The target is an HTH LytTR-type domain-containing protein from Pseudomonas, possibly a single domain of it: MKASEELHADYIQSTYRRKVVRVLIEDISHFKAEQKYVVVYHDGGELLLNTPLIEIECIYADRVVRAHRNALVMHERLQSFRHPNEYRGVLAAVHVAGQAEPIDVSRRYTPSVRKAVEQAIAKRAQAGETP

The starting binder is a 65-residue minibinder: NNVDNLSPFELDDMMYDFLDYVYDNFGKEAAEEAKAMLFSAIRQGASPSEIDRLMEEFIAEKAAQ

Predicted structure:
């Protein structure tokens, strides 16, 4: 399987109605897989990709964490982790910069997402982004 | 082989099904090893048939241990 023409080091591009649309990686919050495409959520809206989620995860392995079988979140957008409530059937979730709704985190991926959020918070504290 | 007729999204589903199977039957560490194998194959441009073969061989090897 070869790397998609849609995925680049600093941007993602797709074709819509014969026009090339490009989105900078820094503007992307997360990815959600559908049956026949992946939706890229970014500061300007949504972009549809023909690239499968596993290839996106592979190419951007150092920049994303998997929250759900069908969802990847950019490390730089991780803000906070909401703990699950198994008694009430509430999944864990992650709050993501640029998105109003949190992203559900499945039980299998909770340890890795929690760690990624902790690392993102610690990195921001070290860079002096908080007092 | 029938895997050459799969769409890229069907192959994606098959690879995640494989990773889930490895996790459930051989544990987290084996699943991480399997993912590293798949990512290496993807980066090298492996065909769907080669990826399918690698997944089958991985399971056979772990089952023999």
């Amino acid at each position: 399987m070869k790397a998609s023409e849609e995925l680049h080091a600093d941007y993602i591009q797709s074709t819509y109605r014969r026009k090339v649309v490009r989105v900078l990686i820094e503007d992307i919050s997360h990815f959600k897989a559908e049956q026949k495409y992946v939706v890229v959520y970014h500061d300007g809206g949504e972009l549809l990709l023909n690239t499968p989620l596993i290839e996106i995860e592979c190419i951007y392995a150092d920049r994303v964490v998997r929250a759900h079988r069908n969802a990847l979140v950019m490390h730089e957008r991780l803000q906070s982790f909401r703990h699950p409530n198994e008694y009430r059937g509430v999944l864990a979730a992650v709050h993501v910069a640029g998105q109003a709704e949190p992203i559900d985190v499945s039980r299998r991926y909770t340890p890795s997402v929690r760690k990624a959020v902790e690392q993102a918070i610690a990195k921001r504290a070290q860079a002096g982004e908080t007092p | 082989n029938n895997v050459d007729n799969l769409s890229p999204f069907e192959l994606d589903d098959m690879m995640y099904d494989f990773l889930d199977y490895v996790y459930d039957n051989f544990g987290k560490e084996a699943a991480e090893e399997a993912k590293a194998m798949l990512f290496s194959a993807i980066r090298q441009g492996a065909s769907p048939s080669e990826i399918d073969r690698l997944m089958e061989e991985f399971i056979a090897e772990k089952a023999a241990q």

The site centres on the target's Pro52 and the helical stretch after it, which presents Ile54, Glu57 and Cys58. Target Lys36 and Tyr37 lie to one side, and Arg66, Arg69 and Arg108 form a positively charged patch. The binder's first helix runs across these features and offers aspartates to the patch, while its second helix covers Ile54 through Cys58 and the following loop reaches target Met1.

All structures and gains or losses in binding described here come from computation, and none has been checked by experiment. Each variant carries one substitution in the binder and is compared with the baseline, the best design up to that point.

Tyrosine in place of Ile42, in the second helix, ranks far worse. The isoleucine sits against target Ile54 and Cys58, whereas the tyrosine leaves both and lies against Met1, Pro52 and Glu55. The ring is probably too large for the spot that the compact aliphatic side chain fills.

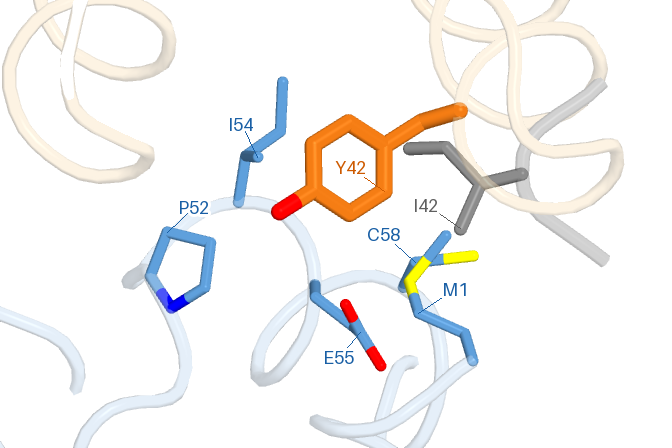
Tyrosine in place of binder Ile42, with the old side chain in gray, the new one in orange and target Met1, Pro52, Ile54, Glu55 and Cys58 in blue. Each close-up shows one of several predicted models, with close polar atoms joined by dashes; the discussion ignores those that don't recur across predictions.

Isoleucine in place of Phe39, a turn earlier in that helix, comes out far behind in the prediction. The phenylalanine covers target Glu57 and Cys58. The variant cannot be placed on the target with confidence, so its contacts are unknown, though a shorter, branched side chain plausibly cannot cover the same surface.

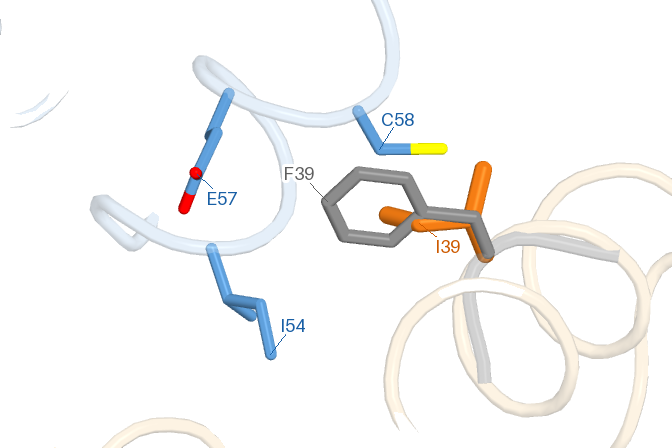
Isoleucine in place of binder Phe39, overlaid on the baseline's pose beside target Ile54, Glu57 and Cys58.

Valine in place of Phe9, near the start of the first helix, ranks better. The phenylalanine touches target Lys36, Tyr37 and Asn50 through Pro52. The valine keeps Lys36 and Tyr37, trades the rest for Ala33 and Gln35, and forms a backbone hydrogen bond with Lys36. Binder Ser7 and Pro8 also gain contacts, suggesting that the smaller side chain lets this end of the helix settle closer. Val9 joins the baseline.

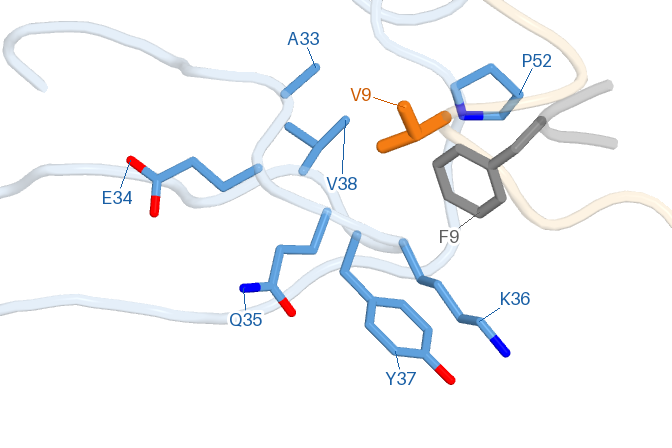
Valine in place of binder Phe9, with target Ala33 through Val38 and Pro52.

With serine in place of Asp12, in the first helix, the prediction is essentially unchanged. The aspartate touches target Leu53 and hydrogen-bonds to the backbone of Leu53 and Ile54. Serine keeps the bond to Ile54, and binder Tyr16 picks up contact with Leu53. A small polar group seems sufficient in this pose, but the baseline keeps Asp12.

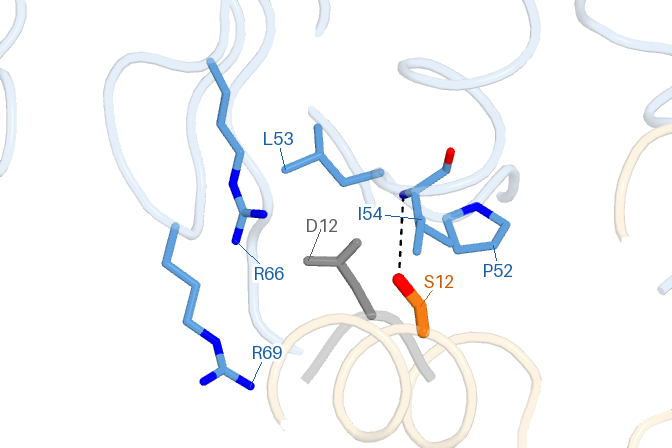
Serine in place of binder Asp12, near target Leu53, Ile54 and Arg66.

Arginine in place of Leu38, in the second helix, scores far below the baseline. The leucine only grazes target Ile54. The arginine makes fuller contact with it, but the binder loses contacts with target Pro52, Arg108 and Met1. Such scattered losses suggest that a charge at this hydrophobic spot disturbs the binder's own packing or its seating on the target.

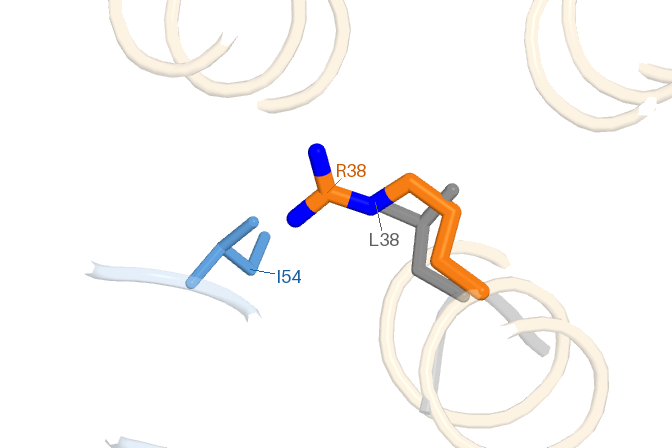
Arginine in place of binder Leu38, beside target Ile54.

Valine in place of Pro8, at the head of the first helix, ranks about level. Both touch target Asn50 and Pro52, and the valine exchanges Tyr37 for Thr51. Binder Val9 loses its backbone bond to target Lys36 at no evident cost. Either small nonpolar residue appears to serve, and Pro8 stays.

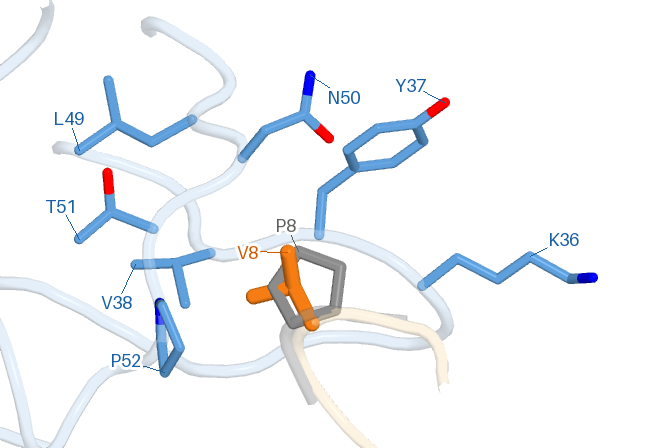
Valine in place of binder Pro8, with target Tyr37, Asn50, Thr51 and Pro52.

Tyrosine in place of Asp17, midway along the first helix, is about as likely to bind, by the model. A salt bridge with target Arg69 gives way to a glancing contact. Binder Asp13 and Asp20 also pair with that arginine, which may explain why the loss matters so little. The substitution is not kept.

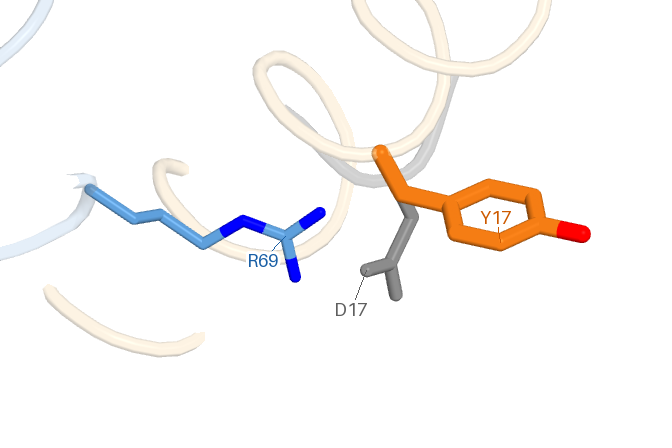
Tyrosine in place of binder Asp17, beside target Arg69.

Isoleucine in place of Phe39, now on the baseline containing Val9, ranks worse. Here the phenylalanine spans target Ile54, Glu57 and Cys58, while the isoleucine reaches only Cys58. Binder Ile42 also loses its hold on target Ile54 and Cys58, so the ring may help seat its neighbour as well.

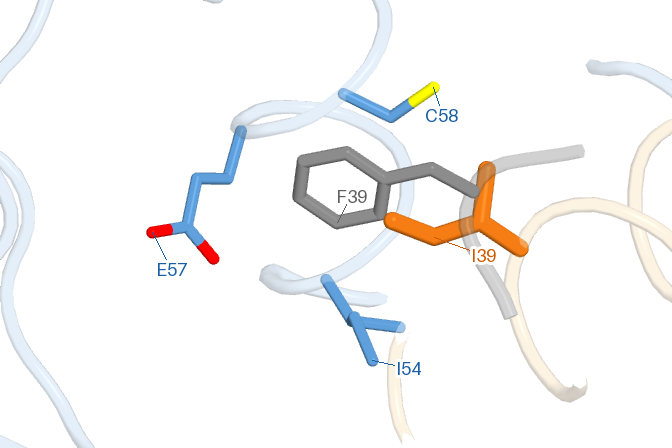
Isoleucine in place of binder Phe39, with target Ile54, Glu57 and Cys58.

Asparagine in place of Ser7, in the loop before the first helix, comes out ahead in the prediction. Both residues touch target Lys36. Binder Pro8 shifts from target Tyr37 to Thr51, and hydrogen bonds to the backbone of target Lys36 and Leu53 disappear. These contacts do not account for the gain. Asn7 is carried forward.

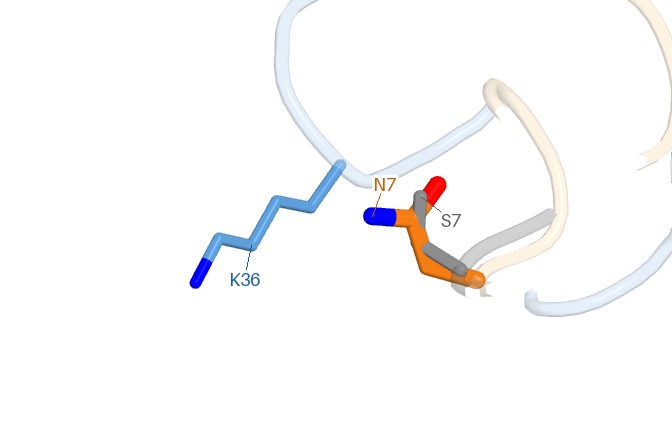
Asparagine in place of binder Ser7, beside target Lys36.

Leucine in place of Asp17 scores on a par with the baseline. It rests against target Arg69 without the salt bridge. As with tyrosine, removing this charge costs little, so the pairing looks dispensable. Asp17 nevertheless remains.

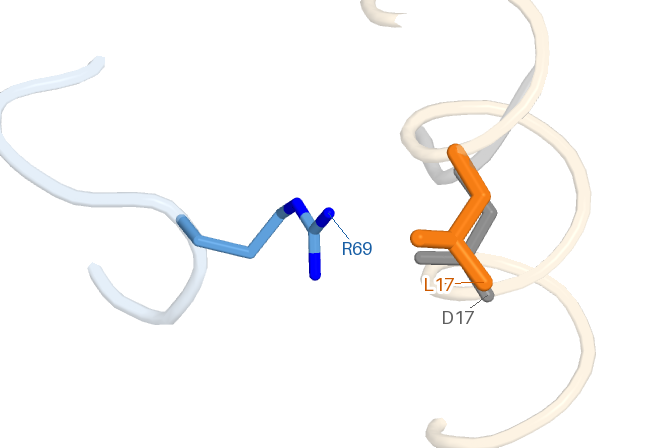
Leucine in place of binder Asp17, beside target Arg69.

Lysine in place of Ala46, in the loop after the second helix, is more likely to bind, by the model. Both residues make the same backbone hydrogen bond with target Met1, and no new contact explains the improvement. Lysine might help by offsetting some of the binder's net negative charge, but that is conjecture. The baseline now holds Asn7, Val9 and Lys46.

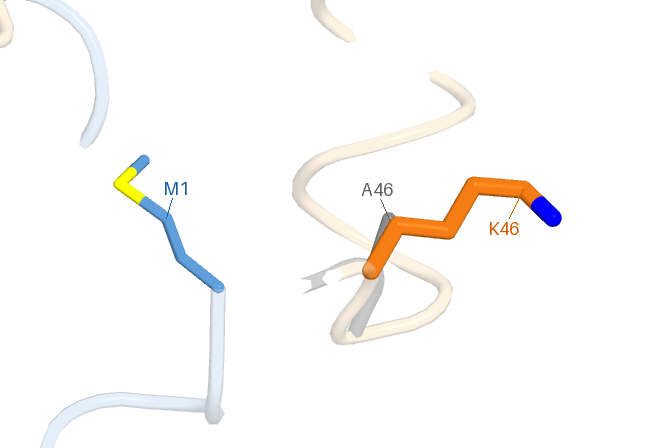
Lysine in place of binder Ala46, beside target Met1.

Methionine in place of Tyr16, in the first helix, leaves the ranking much as it was. The tyrosine touches target Ile54, Arg66, Arg69 and Tyr109 and hydrogen-bonds to Glu57 and Arg66. Methionine retains only contact with the arginines, and a salt bridge that binder Asp12 has by now formed with target Arg66 is lost. The contacts do not explain why so much can go at so little cost. Tyr16 is retained.

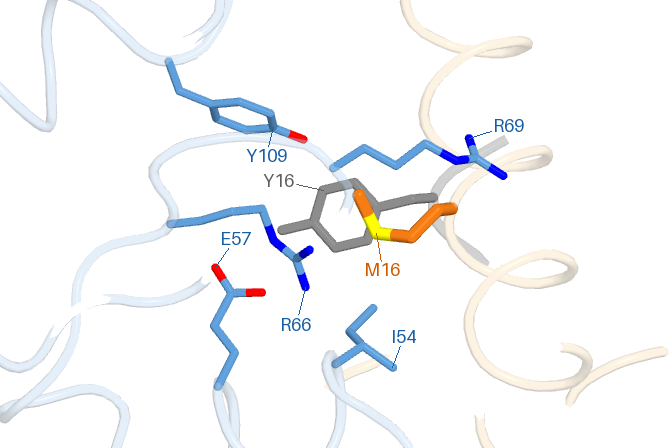
Methionine in place of binder Tyr16, with target Ile54, Glu57, Arg66, Arg69 and Tyr109.

Tyrosine in place of Asp12 ranks far worse. The aspartate tucks against target Leu53, accepts a hydrogen bond from the Ile54 backbone and pairs with Arg66. The modelled placement of the variant is too uncertain to read contacts from. A large ring likely has no room so close to the target's main chain.

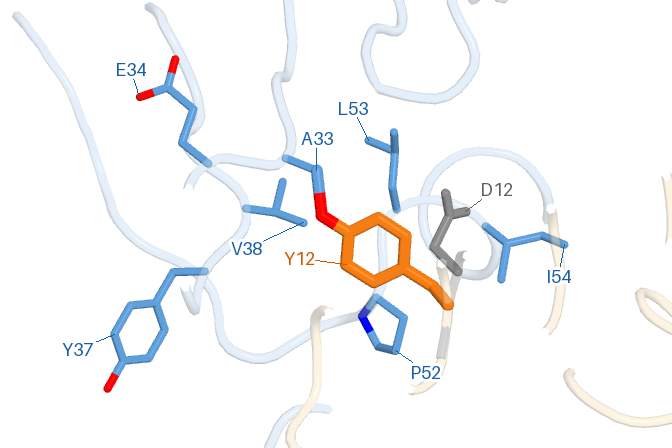
Tyrosine in place of binder Asp12, with target residues including Tyr37, Pro52, Leu53 and Ile54.

Serine in place of Asp12, on the present baseline, comes out behind in the prediction. It preserves the bond to the target's Ile54 backbone but cannot form the salt bridge with Arg66, and binder Tyr16 loses its own hydrogen bond to that arginine. The earlier baseline lacked this salt bridge, which may be why serine was harmless there. Since the Met16 variant tolerates losing the bridge, it is probably only part of the explanation.

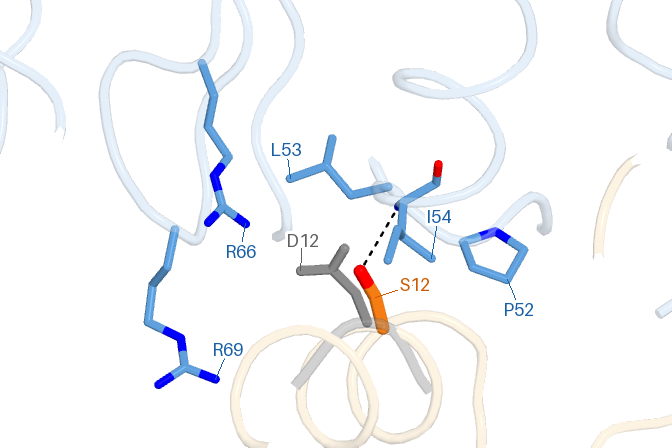
Serine in place of binder Asp12, with target Pro52, Leu53, Ile54, Arg66 and Arg69.

Leucine in place of Met15, in the first helix, is less likely to bind, by the model. Methionine reaches both Met1 and Ile54 of the target, while leucine reaches only Ile54. Binder Leu11 moves from target Pro52 to Met1, and binder Asp12 loses its pairing with target Arg66. The longer, unbranched chain appears to fit this space better.

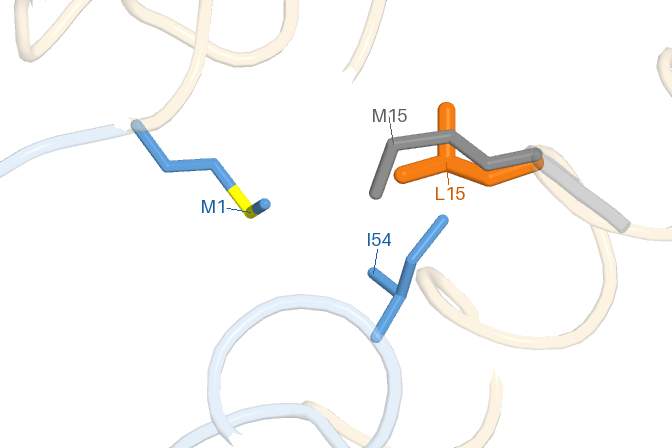
Leucine in place of binder Met15, with target Met1 and Ile54.

Methionine in place of Phe39 scores far below the baseline. It keeps contact with target Glu57 and Cys58 and adds Ile54, although binder Asp12 loses target Arg66 and binder Tyr16 loses target Tyr109. Touching the same residues is evidently not enough. Together with the isoleucine results, this suggests that the flat, rigid ring is what matters.

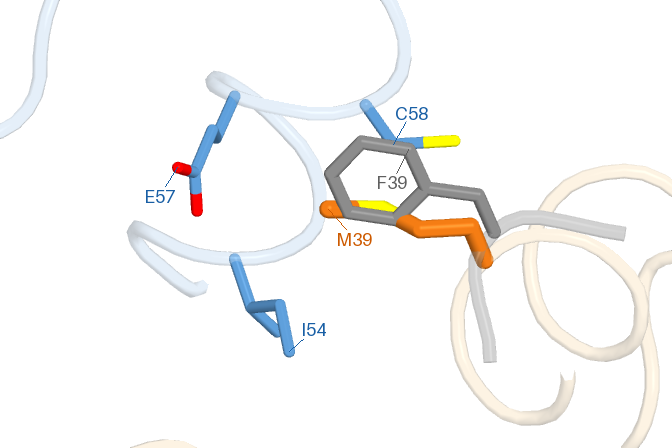
Methionine in place of binder Phe39, with target Ile54, Glu57 and Cys58.

The best design overall carries Asn7, Val9 and Lys46. It ranks far better than the starting binder, and its interface is predicted with confidence: NNVDNLNPVELDDMMYDFLDYVYDNFGKEAAEEAKAMLFSAIRQGKSPSEIDRLMEEFIAEKAAQ

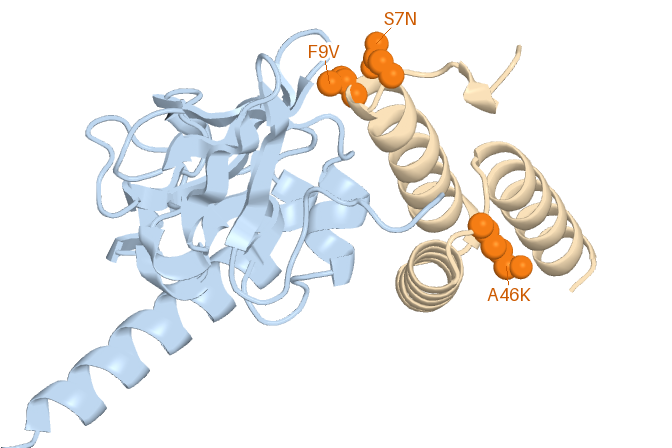
The final complex, with the target in pale blue, the binder in pale orange and the side chains that differ from the start as orange spheres.

For this target, the predictions favor close-fitting hydrophobic cover over its Ile54 to Cys58 stretch and nearby Met1. On the binder, that means an aromatic ring at position 39, a compact aliphatic residue at 42, methionine over leucine at 15 and leucine over arginine at 38. Position 12 needs a small hydrogen-bond acceptor for the target's Ile54 backbone, preferably aspartate, which can also pair with Arg66. Beside target Lys36 and Tyr37, valine suits binder position 9 better than phenylalanine. Asparagine at 7 and lysine at 46 are also favored, for reasons the contacts leave open.

Binder positions 8, 16 and 17 tolerate the alternatives tried. Binder Asp13, Asp20 and Asp24 complement target Arg69 and Arg108, though their individual importance is untested. The changes to avoid most, by the model, are a bulky ring at binder position 12 or 42, a positive charge at 38, and loss of the ring at 39.